# Fitting a Nanobody to a Polar, Acidic Helical Surface

A polar surface is a difficult chemical partner, because a binder must replace the interactions that its side chains already make with water. The site considered here, on a DUF6673 domain-containing protein from Lachnospiraceae, is mostly helical and rich in glutamate, aspartate and glutamine, with few hydrophobic groups to bury.

Target sequence: MSLWKFGTFEQEIDFTDADFMDALEEAQEQLVIQSKETPKVGKKSDIIRAQVDCFAQFFDHIFGPETSEKMYEGRVSLELAIQSAESFSRFGEQEGRRMDQNYSKYYVNANRNTQQRQGGQKGQHHNR

Starting nanobody (VHH) sequence: QVQLQESGGGLVQAGGSLRLSCTTSGFADRLRLMSWFRQAPGEEREFVGAIRARRGVLYYADSVKGRFTISRDNAKNTFYLQMNSLKTEDTAVYYCAASLKSPFLFRNENLYDYWGQGTQVTVSS

This is the structural model for those sequences.
Amino acid sequence: MSLWKFGTFEQEIDFTDADFMDALEEAQEQLVIQSKETPKVGKKSDIIRAQVDCFAQFFDHIFGPETSEKMYEGRVSLELAIQSAESFSRFGEQEGRRMDQNYSKYYVNANRNTQQRQGGQKGQHHNR
Amino acid sequence: QVQLQESGGGLVQAGGSLRLSCTTSGFADRLRLMSWFRQAPGEEREFVGAIRARRGVLYYADSVKGRFTISRDNAKNTFYLQMNSLKTEDTAVYYCAASLKSPFLFRNENLYDYWGQGTQVTVSS
Repeated sequence: MSLWKFGTFEQEIDFTDADFMDALEEAQEQLVIQSKETPKVGKKSDIIRAQVDCFAQFFDHIFGPETSEKMYEGRVSLELAIQSAESFSRFGEQEGRRMDQNYSKYYVNANRNTQQRQGGQKGQHHNR
Repeated sequence: QVQLQESGGGLVQAGGSLRLSCTTSGFADRLRLMSWFRQAPGEEREFVGAIRARRGVLYYADSVKGRFTISRDNAKNTFYLQMNSLKTEDTAVYYCAASLKSPFLFRNENLYDYWGQGTQVTVSS
């Protein structure tokens, strides 16, 4: 379990927790539904508010109703919302690699055994 | 206890305008989602539009987009539906609805716990 931070929001997350993964999947499905409601034309500030709301509702669904307020600190900025989604995605990818490296020795899976043998070269850097 | 009261309904000619008000009382400052629904005789209630309290995010049904505008006045604890370019098919009882939560599925009337009694809007040709 590792700590994810964005803005003033902090949460230890276990990507192997089944209840957490169920909440994440549900939030992704709801995001698809809500994105269809986002206006494509009209007043630009209204469009931006709706776009940011898609991200805000996603995180609030997963982590609770005050999450996006802590993440965005009262701002309504599409760039900030996109950065939050990228931060969360990077954290999830890092946790996936960490768990493959930590647990791959307990699995008889060729892909995981290959990943374990390669993990050492990448343990210091994501991208050289 | 939250209470909602609609007003401003009436008879108007096609092409005209009308503004509905929804006055809220009780724990009105705790409202997180406000919506307008409408029901024509013999039809199911349908979503018209919504505003989320946080960030003022607005949503509209396709049938009213560009013609109807939702706004709020927090000082008066009032939400408005400005209806322009009215059509005879806009004839319905209009309901104000509210939630203390901000549910994802704002079109789903079953997620709203507080409802007004409705106000009649009749658009004549």

All structures and binding outcomes described here come from computation, not measurement. Residues are numbered sequentially along each chain rather than by an antibody scheme. Every mutant is made from the best design so far, by mutation of the nanobody's complementarity-determining regions (CDRs).

## 1. Phenylalanine 104 to isoleucine

Mutating phenylalanine 104 to isoleucine is predicted to enhance binding greatly. In CDR3, Phe104 lies against target Gln30, Gln34, Gln57 and His61, whereas isoleucine keeps only the glutamines. Some CDR2 contacts also disappear, so added contact does not explain the gain. A branched aliphatic group may simply fit better among the glutamine side chains. Ile104 is carried forward.

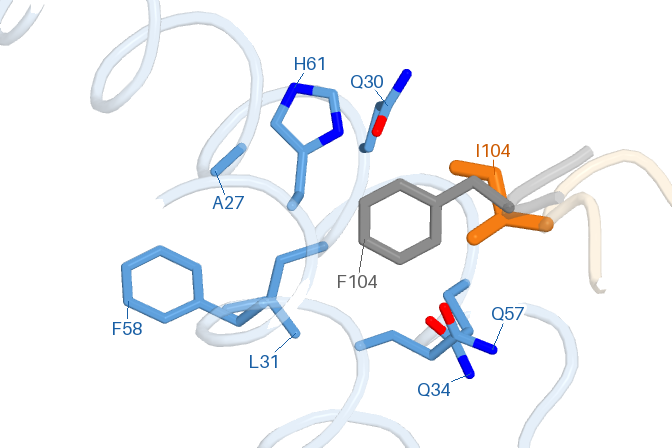
Phenylalanine 104 to isoleucine, with the old side chain gray, the new one orange, and target residues including Gln30, Gln34, Gln57 and His61 blue. Only one of the repeated predictions is pictured each time, with dashes for its possible hydrogen bonds; only those that persist from model to model count as bonds in the text.

## 2. Glycine 56 to glutamine

In the model, glycine 56 to glutamine likely favors complex formation. Both residues only graze target Arg49 from CDR2, leaving the improvement unexplained by contacts. Gln56 joins Ile104 in the best design so far.

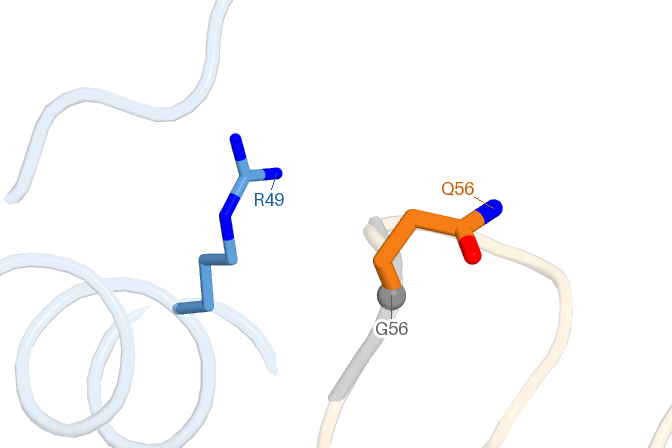
Glycine 56 to glutamine, beside target Arg49.

## 3. Arginine 52 to lysine and phenylalanine 106 to isoleucine

With arginine 52 to lysine and phenylalanine 106 to isoleucine, the nanobody is expected to grip the target far worse. In CDR2, Lys52 preserves the salt bridge to target Asp53 and adds a hydrogen bond to target Gln57. In CDR3, Ile106 loses the ring's packing against target Glu37, and binder Tyr59 also leaves that glutamate. The lost packing may matter, but the two mutations cannot be judged separately. Neither is kept.

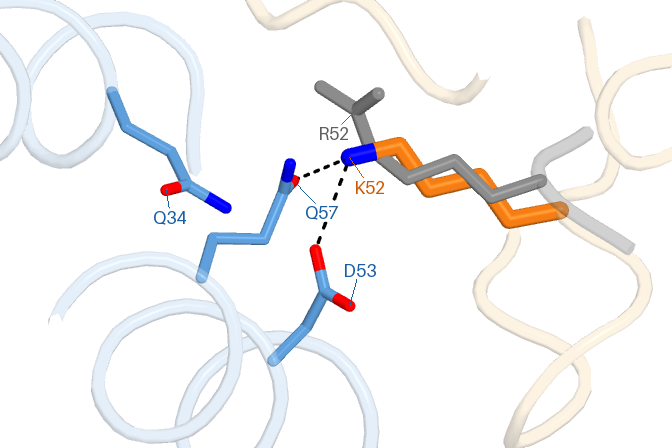
Arginine 52 to lysine, with target Gln34, Asp53 and Gln57.

## 4. Arginine 52 to valine

The arginine 52 to valine mutant looks, by prediction, like a much worse binder than the best design so far. No reliable bound arrangement emerges. Short, neutral valine cannot reproduce the salt bridge to target Asp53, which is a plausible cause. Arg52 stays.

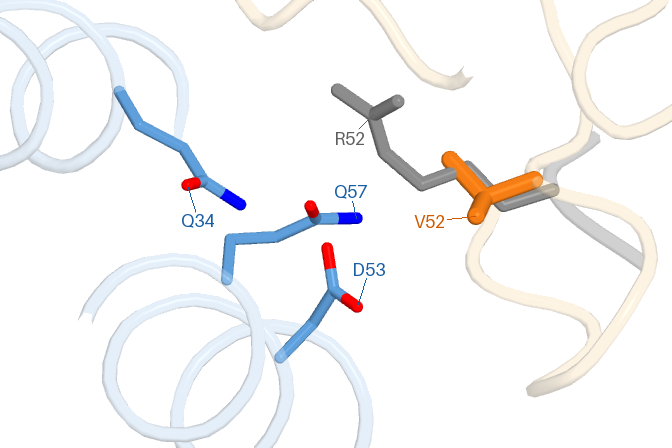
Arginine 52 to valine, near target Gln34, Asp53 and Gln57.

## 5. Serine 102 to tyrosine

Against the target, the serine 102 to tyrosine mutant is computed to perform far worse than the best design so far. Ser102 in CDR3 makes only glancing contact with target Gln57, and the mutant cannot be placed with confidence. There may be too little room for an aromatic ring, and serine is retained.

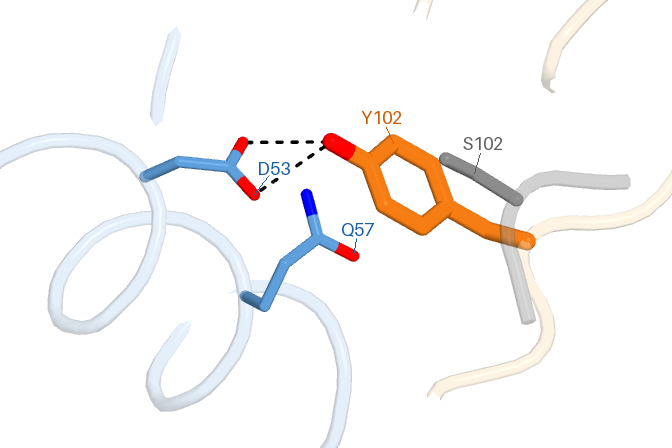
Serine 102 to tyrosine, with target Asp53 and Gln57.

## 6. Leucine 58 to histidine

The modelled grip of the leucine 58 to histidine mutant loosens sharply. Leu58 in CDR2 just brushes target Asp46, and histidine makes no lasting contact. Binder Arg55 loses a salt bridge to target Asp53 but gains a hydrogen bond to target Ser68, among other new CDR2 contacts. These mixed shifts hardly explain so large a penalty, which may be indirect. The mutation is dropped.

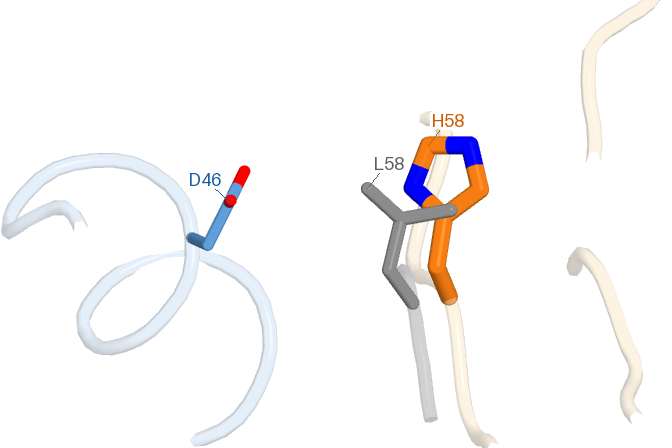
Leucine 58 to histidine, beside target Asp46.

## 7. Isoleucine 104 to tryptophan

Mutating isoleucine 104 to tryptophan is predicted to reduce binding. Ile104 at this stage rests against target Gln30, Ile33, Gln34 and Gln57. Tryptophan gives up Gln57, keeps the others and adds a backbone hydrogen bond with Gln34. Taken with phenylalanine, this suggests that the patch accommodates flat rings less well than isoleucine, which remains.

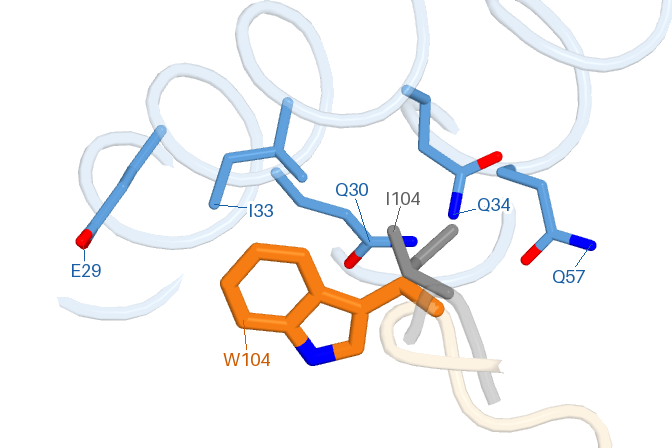
Isoleucine 104 to tryptophan, among target Gln30, Ile33, Gln34 and Gln57.

## 8. Isoleucine 104 to proline

By computation, isoleucine 104 to proline likely disfavors complex formation strongly. Isoleucine's packing dwindles to faint contact with target Gln30 and Gln57. Proline probably reaches too little of the helical surface and may also distort CDR3. New polar contacts from binder Arg54 and Arg55 do not compensate, and proline is discarded.

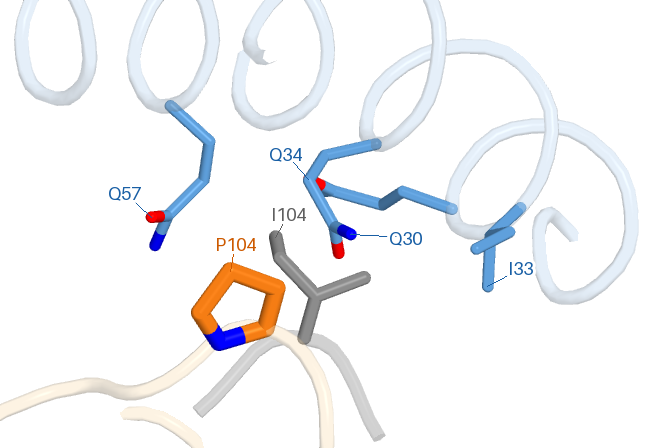
Isoleucine 104 to proline, with target Gln30, Ile33, Gln34 and Gln57.

## 9. Leucine 58 to isoleucine

With leucine 58 to isoleucine, the nanobody is predicted to grip the target worse. As with histidine, the light contact with target Asp46 fades and binder Arg55 loses its salt bridge to target Asp53, although other contacts form. Sensitivity even to an isomer suggests that leucine's shape helps to position CDR2. Leu58 is kept.

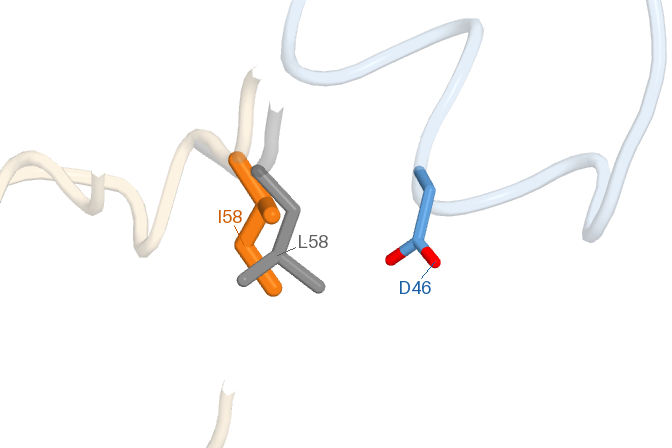
Leucine 58 to isoleucine, near target Asp46.

## 10. Tyrosine 59 to arginine

In the model, the tyrosine 59 to arginine mutant looks like a far worse binder than the best design so far. Tyr59 in CDR2 lies against target Glu37. Arginine could in principle pair with that carboxylate, yet no dependable complex is obtained. Complementary charge appears to be a poor substitute for the ring, and tyrosine stays.

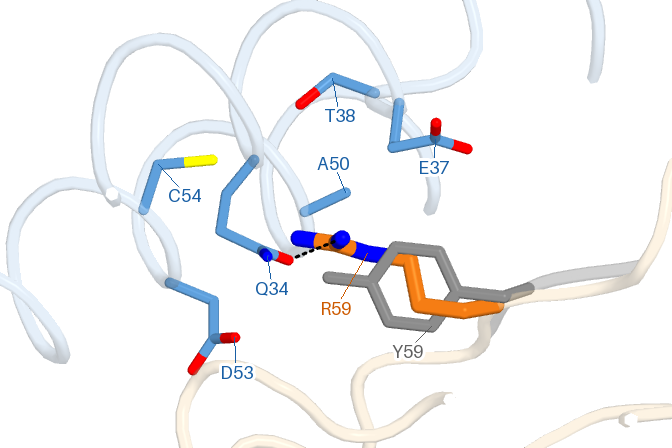
Tyrosine 59 to arginine, with target Gln34, Glu37, Ala50 and Asp53.

## 11. Glutamine 56 to glycine and valine 57 to alanine

Against the target, the mutant combining glutamine 56 to glycine with valine 57 to alanine is expected to perform better than the best design so far. Binder position 56 still only grazes target Arg49. Ala57 keeps valine's contacts with target Arg49 and Asp53 but releases Ala50. Binder Arg52 gains a hydrogen bond to target Gln34 and packing against target Asp53 and Gln57, perhaps because the smaller residue lets CDR2 settle closer.

Both mutations are carried forward. With glycine restored, this design differs from the first mutant only by Ala57, so the successive gains point indirectly to a benefit from alanine.

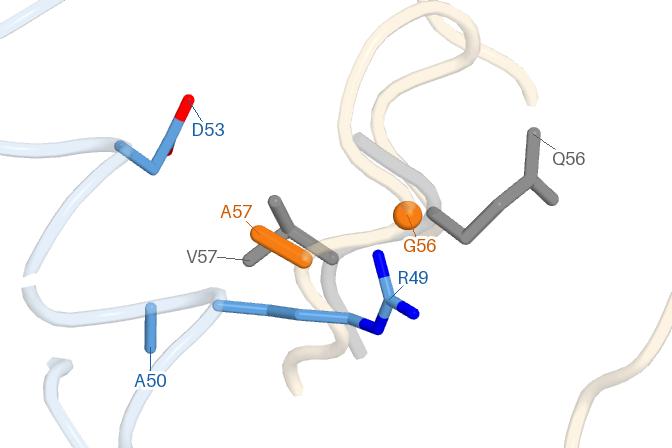
Valine 57 to alanine and glutamine 56 to glycine, beside target Arg49, Ala50 and Asp53.

## 12. Arginine 107 to asparagine

The predicted grip of the arginine 107 to asparagine mutant loosens greatly. Arg107 in CDR3 both rests against target Glu37 and forms a salt bridge with it, while the mutant's placement is uncertain. Asparagine presumably lacks the reach and charge for this role. Arginine is retained.

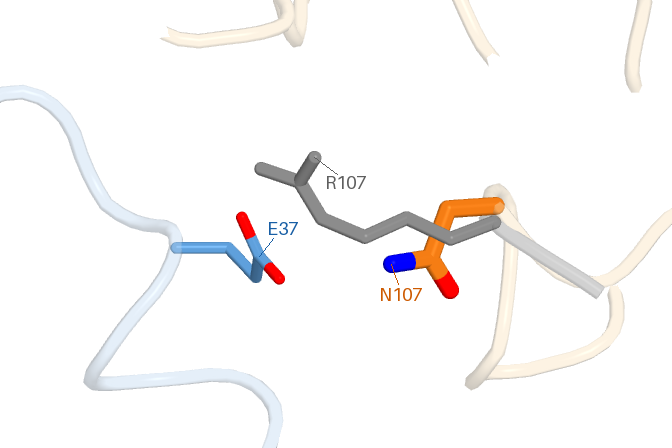
Arginine 107 to asparagine, superimposed on the earlier design's pose beside target Glu37.

## 13. Arginine 54 to glutamine and leucine 58 to phenylalanine

Together, arginine 54 to glutamine and leucine 58 to phenylalanine are predicted to reduce binding severely. Arg54 in CDR2 forms a salt bridge with target Glu66 and a hydrogen bond to the backbone of target Pro65. Glutamine loses both, though it keeps the packing against target Glu69 and adds a hydrogen bond there. Phe58, like leucine, only skims target Asp46. The lost charge is a plausible cause, but binder position 58 is itself sensitive, so either mutation could be responsible. Both are dropped.

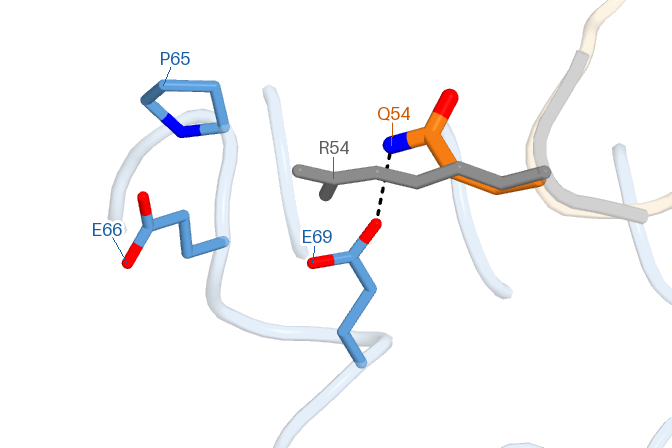
Arginine 54 to glutamine, with target Pro65, Glu66 and Glu69.

## 14. Isoleucine 104 to lysine

As modelled, isoleucine 104 to lysine likely disfavors complex formation by a wide margin. Ile104 now sits against target Gln30 and Gln57, whereas lysine yields no trustworthy binding geometry. Burying a charge between neutral amides may cost more hydration than it repays. Isoleucine stays.

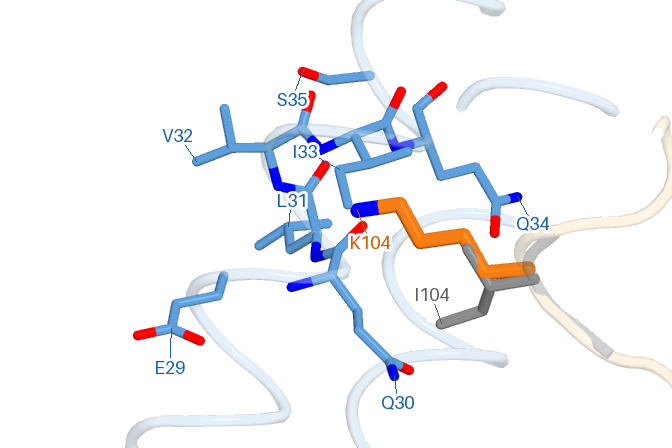
Isoleucine 104 to lysine, overlaid on the earlier design's pose along target residues Glu29 to Ser35.

## 15. Arginine 52 to serine

With arginine 52 to serine, the nanobody is computed to grip the target far worse. Arginine's network with target Gln34, Asp53 and Gln57 shrinks to a marginal contact with Asp53, and binder Arg54 loses its salt bridge to target Glu66. Like valine, serine seems to lack the necessary length and charge, and it is not adopted.

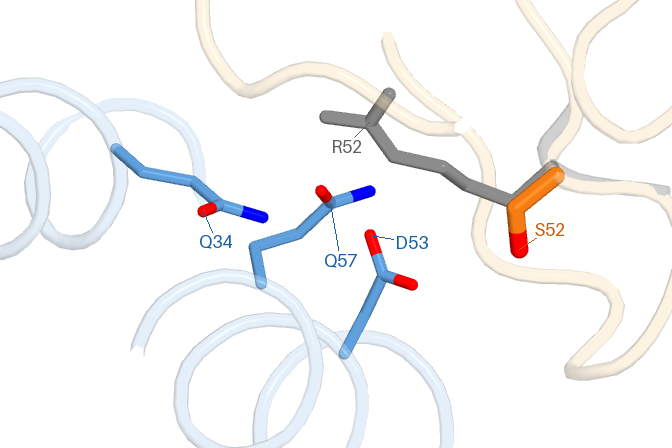
Arginine 52 to serine, among target Gln34, Asp53 and Gln57.

## 16. Arginine 32 to tyrosine and phenylalanine 106 to histidine

The mutant carrying arginine 32 to tyrosine and phenylalanine 106 to histidine looks, by prediction, like a much worse binder than the best design so far. In CDR1, Tyr32 replaces a salt bridge to target Glu66 with a hydrogen bond and leans against target Pro65. His106 exchanges packing against target Glu37 for a hydrogen bond. The new bonds may be worth less than the interactions they replace, although this mutant alone cannot apportion the loss. Neither mutation is kept.

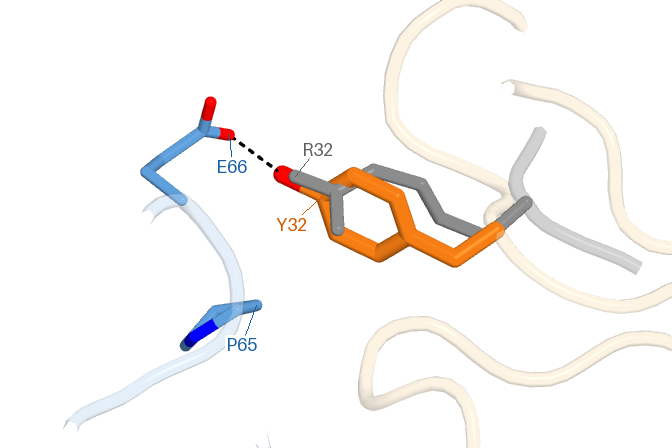
Arginine 32 to tyrosine, beside target Pro65 and Glu66.

## 17. Phenylalanine 106 to histidine

Against the target, the phenylalanine 106 to histidine mutant is expected to perform worse than the best design so far. Here histidine keeps the packing against target Glu37, but binder Arg52 loses its hydrogen bond to target Gln34, as it also does in the preceding mutant. A nonpolar ring may better support this region. The penalty is smaller than that of the pair, suggesting that replacing binder Arg32 carries its own cost. Phe106 remains.

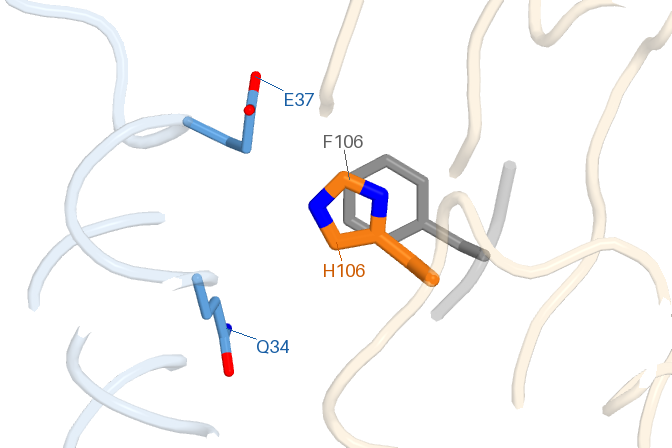
Phenylalanine 106 to histidine, with target Gln34 and Glu37.

## What the target asks of a binder

The best design overall is mutant 11, whose net changes are valine 57 to alanine and phenylalanine 104 to isoleucine. It is predicted to bind far better than the starting nanobody, with moderate confidence in the modelled interface.

Final sequence: QVQLQESGGGLVQAGGSLRLSCTTSGFADRLRLMSWFRQAPGEEREFVGAIRARRGALYYADSVKGRFTISRDNAKNTFYLQMNSLKTEDTAVYYCAASLKSPILFRNENLYDYWGQGTQVTVSS

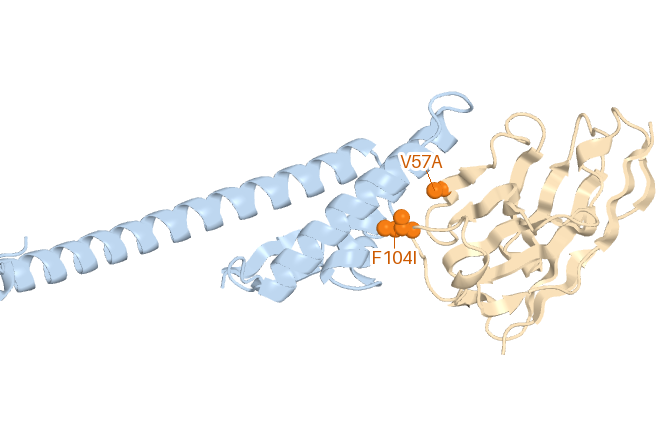
The final complex, with the target pale blue, the nanobody pale orange and the side chains that differ from the start as orange spheres.

The predictions favor long, positively charged side chains opposite particular carboxylates. Single mutations support binder Arg52 at target Asp53 and binder Arg107 at target Glu37. Evidence for binder Arg32 and Arg54 at target Glu66 comes from paired mutations and is less direct, while binder Arg55 pairs with target Glu69 but is untested.

Around these charges, the predictions favor closely fitted shapes in the binder: isoleucine at 104 against the target's glutamines, a small alanine at 57, and the rings of Tyr59 and Phe106 against target Glu37. They also favor keeping binder Leu58, despite its slight contact, and Ser102, which hydrogen-bonds to target Gln57 in the final model.

The changes to avoid in the binder are short neutral replacements for the interface arginines, tyrosine at 102, histidine at 106, and an aromatic residue or proline at 104. Added positive charge at 59 or 104 is also disfavored, which suggests that even on this acidic surface a charge helps only where its geometry suits a partner.